Mutating a minibinder against a Clostridium perfringens DUF1064 protein

The binder covers a surface of strands and adjoining loops on a DUF1064 domain-containing protein from Clostridium perfringens. Exposed leucines lie there among acidic and basic side chains. The binder is a helical protein of 70 residues. All structures and binding effects described here are computed, not measured.

Target sequence: MSLCKGTVKIGKKNLKKGTNKYFFKRYLKKNYEFTVSEFKDRNKFELLEPVNVEGLDFLVDVEFKGIRTKEIDLRSIDNLEKYQFERYEQWVSNNLGISLENSKWKNKKFNWGILSVKLSKTVKEDLGCITIKVVYK

Starting binder: MSKRIEELLEKYEKRYPSIFKEIFEKYGGGKSNLEERLRVLAKGLKEYDKDDPAYQDIARFLRYAEQQRR

Computed backbone of the complex, before any changes:
Amino acid sequence: MSLCKGTVKIGKKNLKKGTNKYFFKRYLKKNYEFTVSEFKDRNKFELLEPVNVEGLDFLVDVEFKGIRTKEIDLRSIDNLEKYQFERYEQWVSNNLGISLENSKWKNKKFNWGILSVKLSKTVKEDLGCITIKVVYK
Amino acid sequence: MSKRIEELLEKYEKRYPSIFKEIFEKYGGGKSNLEERLRVLAKGLKEYDKDDPAYQDIARFLRYAEQQRR
Repeated sequence: MSLCKGTVKIGKKNLKKGTNKYFFKRYLKKNYEFTVSEFKDRNKFELLEPVNVEGLDFLVDVEFKGIRTKEIDLRSIDNLEKYQFERYEQWVSNNLGISLENSKWKNKKFNWGILSVKLSKTVKEDLGCITIKVVYK
Repeated sequence: MSKRIEELLEKYEKRYPSIFKEIFEKYGGGKSNLEERLRVLAKGLKEYDKDDPAYQDIARFLRYAEQQRR
């Protein structure tokens, strides 16, 4: 499971601790629609459409501090009707070994950093949403 | 570019239909031109919790749409 190794494959590109911001930006410009937020030495790249990560679709954010990867966020994108939510929940349980609790972050520490997972709901949609964060040391 | 932004707006509305409906019912403008719909959506979204997944996802779309107007 590459998430537990601190690696996220976006299309054909493996994003990991230390991935260079400029090479990744060039890859994104050729393959995806995205927006950029900048604050001090932080840059956050936000993809506009879901990408498949290890078999499931997610909206993806990638944040850099300086030229190196700091954090990767994955957000489930279906309205998470019970049917589709079960696929994400089972994927998290099977692949990450995490049992979800509503509105609570579950963390796993690794030598590369912290993997965090949270189940939340949007107030108006009455649907679950799963957020996964890969945070590098 | 306007056509692509409208396509994306439709995808985001399909993901979060209740939020879009609530905002346009409160502020109007749901059947207006693209620029007015984006403006109303941005105004209504300010009333949502910034930690709400729907806020974050719609906000990224609005940032993209603003950047593309240049």

At the start, binder helix 1 faces target Glu33, Leu48 and Glu49, and helix 2 meets target Lys124 and Glu125. Helix 4 crosses the strands, touching target Glu46, Leu48, Leu59, Asp61 and Arg75, among others. Each variant is made from the running best, initially the starting binder, and compared with it. All mutations are in the binder.

1. The model says Pro53→Asn with Asp57→Glu weakens the interface. At position 53 in helix 4, asparagine gains a hydrogen bond to the backbone of target Ser76 but gives up proline's packing on Thr122 and Cys129. Glu57, one methylene longer than aspartate, reaches target Ile77 and loses the salt bridge to Arg75. Either loss could contribute.

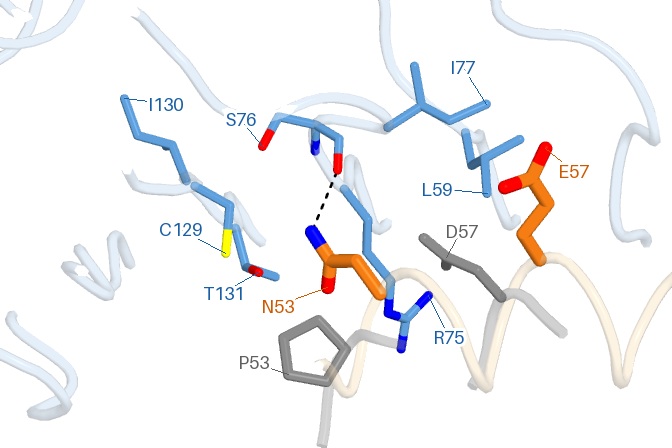
Pro53→Asn and Asp57→Glu near target Leu59, Arg75, Ser76 and Cys129, with old side chains gray, new ones orange and target residues blue. Only one of the repeated predictions is pictured each time, with dashes for its possible hydrogen bonds; only those that persist from model to model count as bonds in the text.

2. The predicted effect of Arg4→Thr with Leu8→Ser is strongly detrimental. In helix 1, Arg4 forms salt bridges with target Glu33 and Glu49, and Leu8 rests against Glu49. Short, neutral side chains seem poorly suited to either job, but the variant has no reliable docked arrangement in which to check.

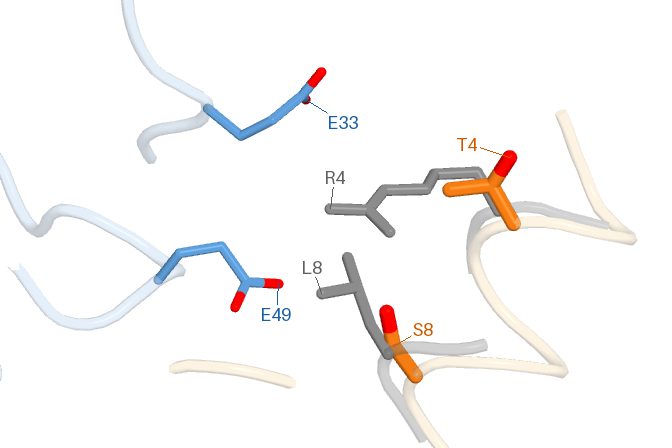
Arg4→Thr and Leu8→Ser with target Glu33 and Glu49.

3. For Asp52→Phe with Asp57→Asn, the predicted direction of binding is probably downward. Loop residue 52 leaves target Thr122 and only grazes Asn79. Asn57 still lies against target Leu59 but has no charge to pair with Arg75. The starting binder stays the running best.

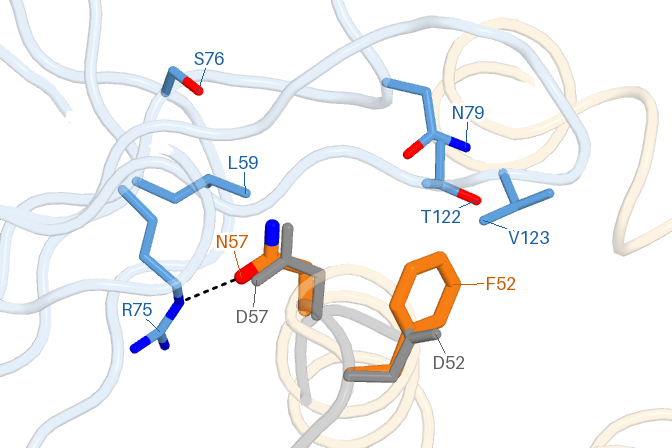
Asp52→Phe and Asp57→Asn near target Leu59, Arg75, Asn79 and Thr122.

4. Computed for Leu8→Phe with Lys14→Glu: tighter binding. Where leucine touches only target Glu49, the broader ring spans Glu33, Leu48 and Glu49. Binder Tyr12 also gains packing on target Leu59, although Lys11 loses its salt bridge to Glu49. Position 14 has no lasting target contact before or after, so the ring is the likelier cause, though it is not tested alone. Both mutations carry forward into the new running best.

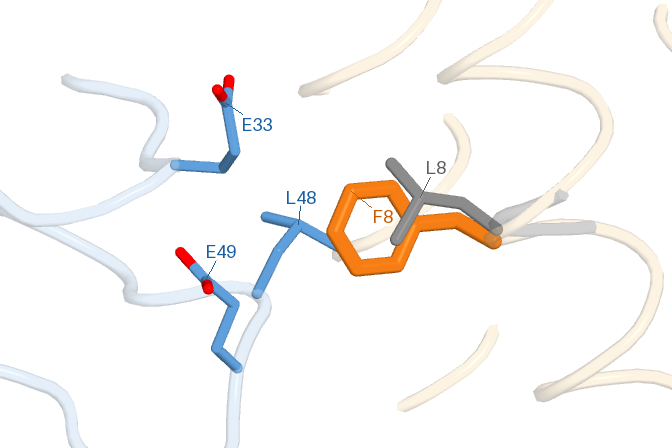
Leu8→Phe beside target Glu33, Leu48 and Glu49.

5. In the model, Phe8→Leu with Arg60→His greatly weakens the interface. Arg60, in helix 4, packs against target Glu46, Leu48 and Leu59, hydrogen-bonds to the backbones of Leu47 and Val60, and pairs with Asp61. Histidine, shorter and mostly neutral, contacts only target residues 46 to 48. Leu8 keeps just Leu48 of the ring's partners, so both sites lose coverage.

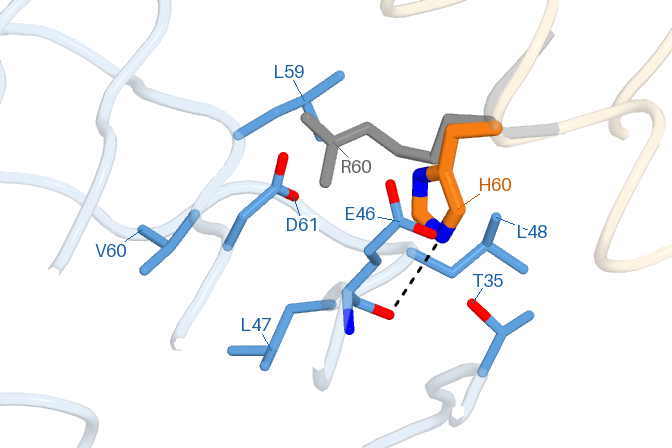
Arg60→His among target Glu46, Leu47, Leu48, Leu59, Val60 and Asp61.

6. The effect of Asp57→Asn with Gln68→Met on modelled binding is unfavorable. Asn57 again keeps target Leu59 and drops the salt bridge to Arg75. Gln68 only brushes target Phe34, and methionine finds no stable partner. With so little changing at position 68, the missing charge at 57 is the more plausible explanation.

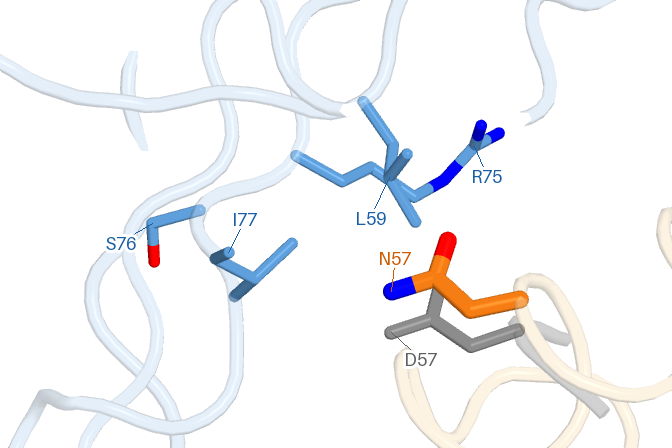
Asp57→Asn near target Leu59 and Arg75.

7. Arg4→Tyr with Arg60→Phe sends predicted binding sharply downward. No dependable placement on the target emerges, so the new contacts are unknown. Neither ring can replace arginine's salt bridge, to target Glu33 from position 4 or to Asp61 from position 60, and phenylalanine's side chain cannot hydrogen-bond to the target backbone.

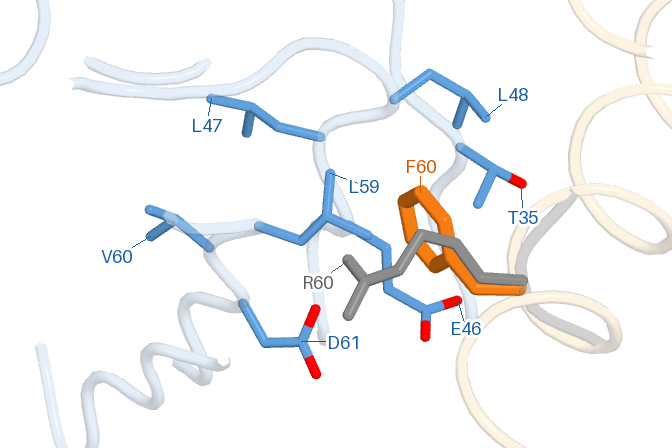
Arg60→Phe, laid onto the earlier design's pose, near target Leu47, Leu59, Val60 and Asp61.

8. The calculation for Arg15→Lys with Gln56→Arg gives weaker binding. Arg15, in helix 1, hydrogen-bonds to target Asn79 and the backbones of Ser76, Ile77 and Asp78. Lysine keeps only the Ile77 bond. Position 56 trades a hydrogen bond with target Arg75 for a like charge beside it, while still packing there. Binder Tyr12 also loses target Leu48, and these changes cannot be weighed separately.

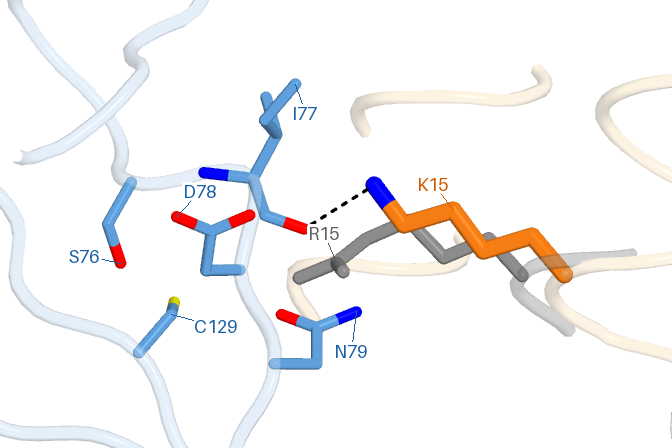
Arg15→Lys beside target Ser76, Ile77, Asp78 and Asn79.

9. According to the model, Pro53→Glu with Gln56→Met weakens the interface. Glu53 keeps target Arg75 and Cys129 and adds a hydrogen bond to Ser120, but leaves Thr122. Met56 makes only glancing contact with Arg75. As in variant 1, a new polar contact at position 53 comes with less packing, which may be a poor exchange.

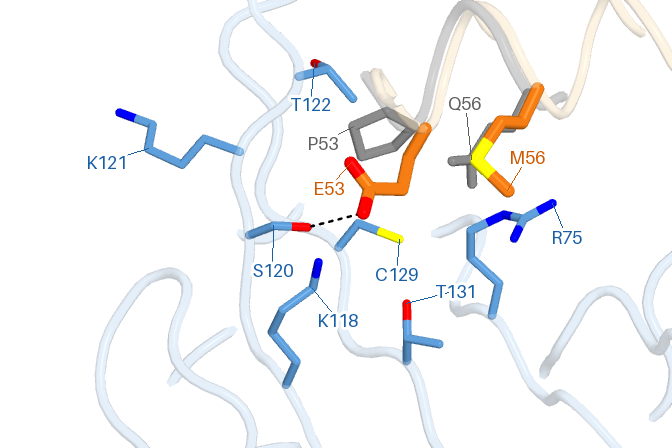
Pro53→Glu and Gln56→Met near target Arg75, Ser120, Thr122 and Cys129.

10. The computed effect of Pro53→Ile with Arg60→Lys is severely detrimental. Ile53 retains only target Cys129. Lys60 keeps the positive charge and the bond to the backbone of target Leu47, yet loses Leu59, Val60 and Asp61. A single amino group apparently cannot bridge the partners that arginine's broad guanidinium group holds together, though position 53 may share the blame.

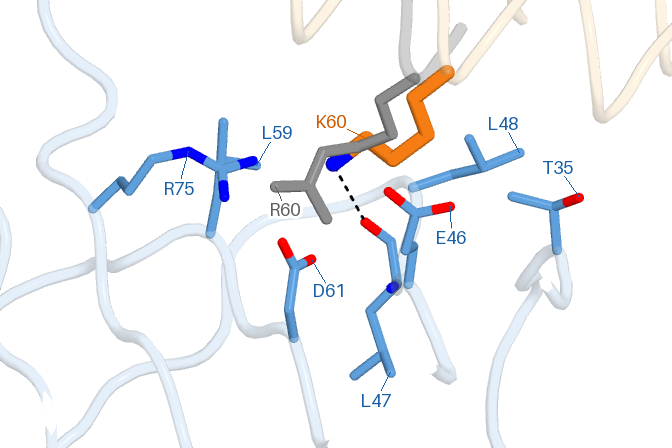
Arg60→Lys near target Leu47, Leu48, Leu59 and Asp61.

11. For Arg4→Lys with Glu7→Lys, predicted binding moves in no clear direction. Lys4 reproduces arginine's packing and salt bridge with target Glu33, and position 7 stays out of steady contact. A simple ion pair seems to accept either basic residue. Neither mutation is kept, and variant 4 remains the running best.

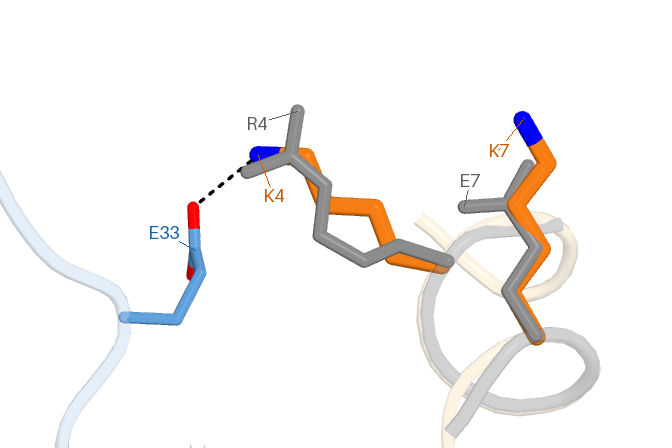
Arg4→Lys and Glu7→Lys with target Glu33.

12. Computed for Glu22→Met with Asp57→Phe: weaker binding. Met22, in helix 2, loses the salt bridge to target Lys124. Phe57 packs on target Pro50, Leu59 and Ile77 but cannot pair with Arg75. The binder shifts, and its Tyr12 moves from target Leu48 to Glu49. The added nonpolar contact does not appear to repay the lost ion pairs.

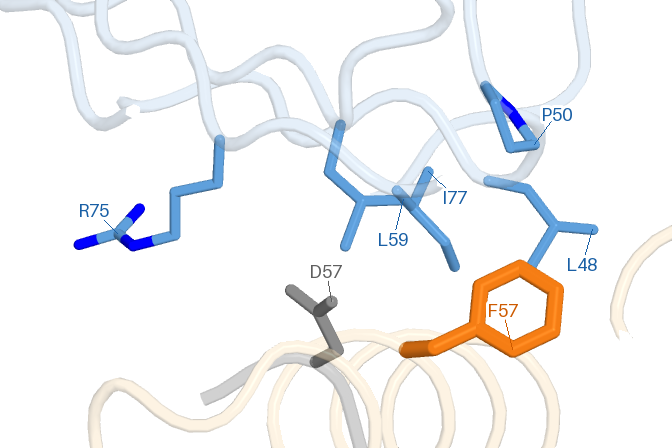
Asp57→Phe among target Pro50, Leu59, Arg75 and Ile77.

13. The model finds that Arg4→Gln with Arg60→Ser drastically weakens the interface. It cannot place this variant with confidence. Both positive charges are gone, and serine is presumably too short to span target Leu47, Val60 and Asp61. As in variant 7, the two arginines' contributions remain entangled.

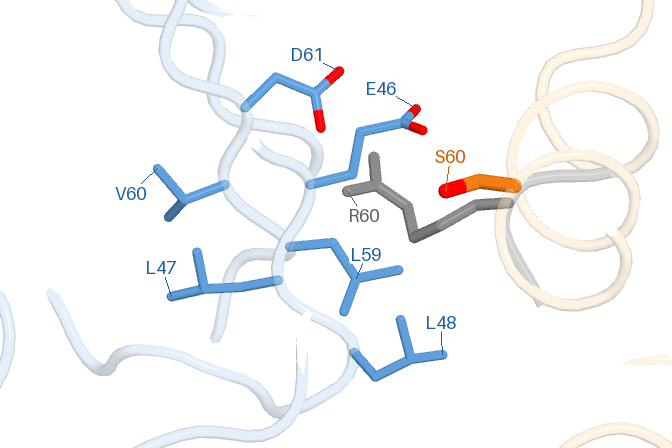
Arg60→Ser, laid onto the earlier design's pose, near target Leu47, Val60 and Asp61.

14. The predicted effect of Ser18→Lys with Gln56→Lys is favorable. Position 18, in helix 2, keeps its backbone hydrogen bond to target Glu125 and swaps serine's side-chain bond for packing. Lys56 packs on target Arg75 despite the like charge, without glutamine's hydrogen bond. Binder Arg15 also loses its bonds to target Ser76 and Ile77, so the contacts do not readily explain the gain. A positive charge near Glu125 may help, though no salt bridge forms with it. The result also cautions against blaming variant 8 simply on repulsion or lost Arg15 bonds. Both lysines carry forward into the new running best.

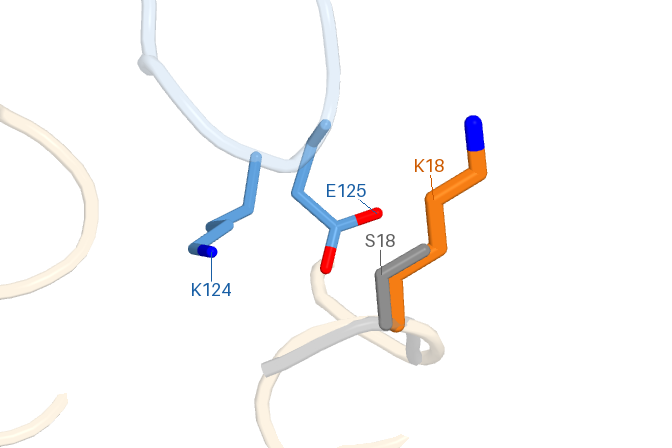
Ser18→Lys beside target Lys124 and Glu125.

15. With Ile19→Ala and Arg60→Lys, the computed direction of binding is steeply downward. Ala19 keeps its backbone bond to target Glu125 but is too small to pack on that residue or Lys124. Lys60 holds target Glu46 and the Leu47 backbone while losing Leu48, Leu59, Val60 and Asp61. Both helices lose contact, so neither mutation can be singled out.

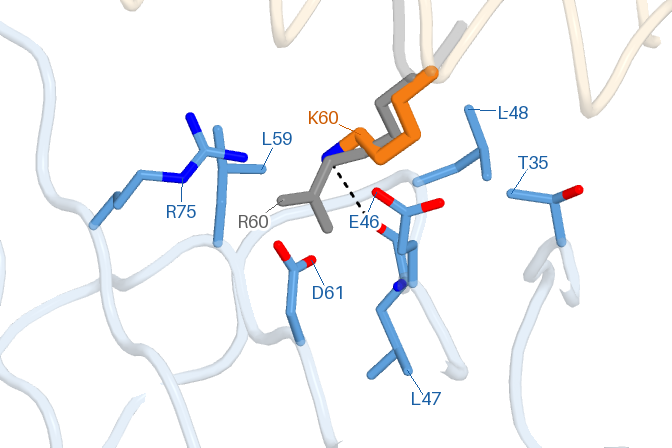
Arg60→Lys with target Glu46, Leu47, Leu59 and Asp61.

16. Calculated for Arg4→Lys with Arg60→Lys: much weaker binding. Lys4 preserves the salt bridge to target Glu33, as it does in the neutral variant 11. Lys60 again misses target Leu59, Val60 and Asp61. The comparison points to position 60, and suggests that the same substitution is tolerable in a simple ion pair but costly in a network.

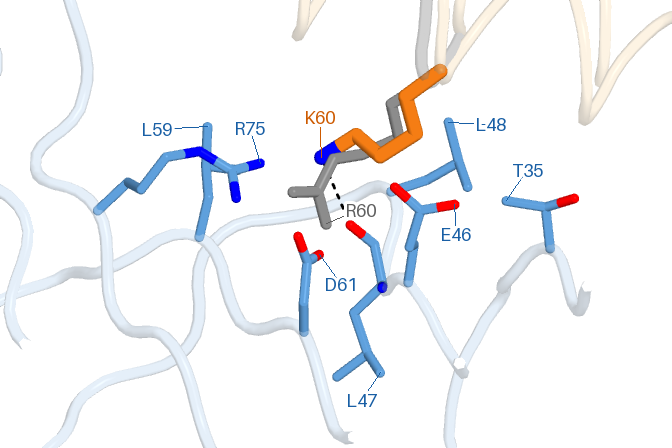
Arg60→Lys near target Leu47, Leu48, Asp61 and Arg75.

17. The model says Asp51→Glu with Arg60→Lys weakens the interface severely. Loop position 51 has no persistent target contact in either form, leaving Lys60 the likely cause. It loses target Leu59, Val60 and Asp61, and nearby binder residues Lys56 and Asp57 lose their packing and salt bridge, respectively, with target Arg75.

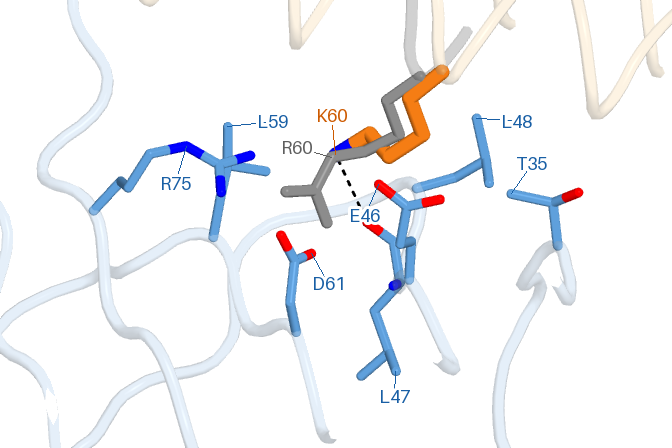
Arg60→Lys beside target Leu59, Asp61 and Arg75.

18. The effect of Asn33→Pro with Arg60→Lys on predicted binding is strongly adverse. Binder position 33 lies in a loop and does not steadily touch the target, although proline could alter the loop's shape. Lys60 repeats the losses of variant 17, and binder Asp57 again parts from target Arg75. The recurrence with unrelated partner mutations implicates the lysine.

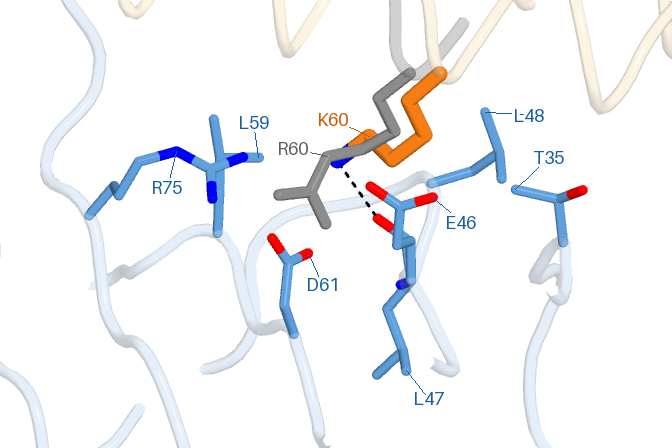
Arg60→Lys among target Glu46, Leu47, Asp61 and Arg75.

19. For Phe8→Leu with Ala54→Glu, modelled binding goes far downward. Leu8 touches only target Glu49, giving up Glu33 and Leu48. Glu54 stays on target Thr122 and adds hydrogen bonds to the backbones of Val123 and Lys124, while binder Asp52 loses its hold on Thr122 and Val123. The smaller side chain at 8 and possible crowding at 54 could both matter.

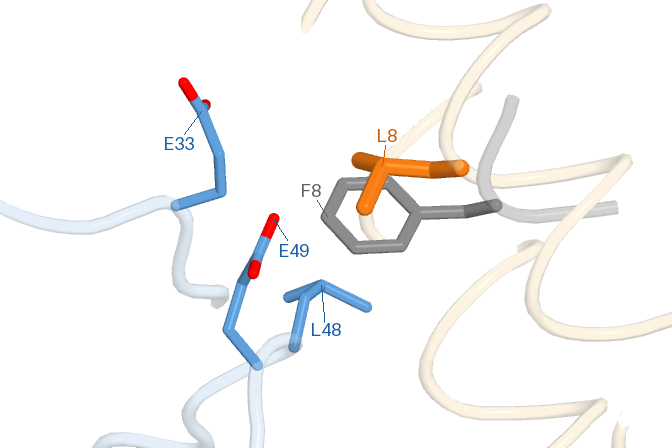
Phe8→Leu near target Glu33, Leu48 and Glu49.

The best design overall is variant 14, carrying Leu8→Phe, Lys14→Glu, Ser18→Lys and Gln56→Lys. It is predicted to bind far better than the starting binder, and its interface is modelled with confidence.

Final binder: MSKRIEEFLEKYEERYPKIFKEIFEKYGGGKSNLEERLRVLAKGLKEYDKDDPAYKDIARFLRYAEQQRR

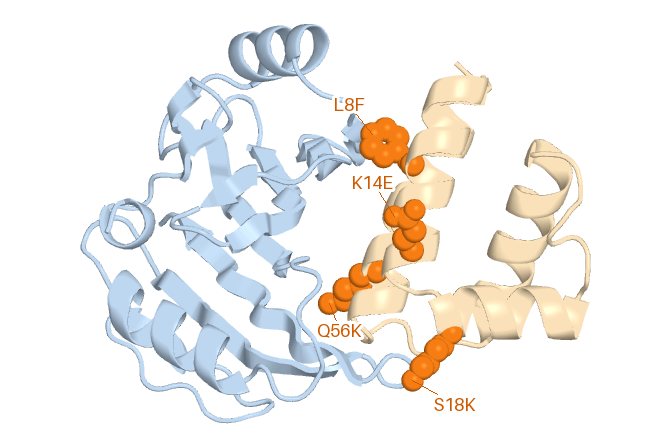
The final complex, with the target pale blue, the binder pale orange and side chains that differ from the start as orange spheres.

The predictions most clearly favor arginine at binder position 60, where it joins the backbones of target Leu47 and Val60 to Asp61 while packing on Leu48 and Leu59. Every variant replacing it fares far worse in the calculations, even with lysine. They also favor phenylalanine over leucine at position 8, covering target Glu33, Leu48 and Glu49. Binder Tyr12, Phe61 and Tyr64 complete the aromatic packing on target Leu48, but are never varied.

Around this center, the preferred designs have arginine or lysine at position 4 for target Glu33, aspartate at 57 for Arg75, and compact Pro53 and Ala54 against Thr122. Binder Ile19 and Glu22 meet the target's Lys124–Glu125 loop with packing and a salt bridge. Lysines at 18 and 56 are favored as a pair. Because mutations always come in twos, these individual preferences remain inferences.

The predictions argue against removing the charge at 4, neutralizing or lengthening Asp57, and giving up packing at 53 for an extra hydrogen bond. Above all, they argue against treating lysine as a substitute for arginine where one side chain must hold several parts of the target together.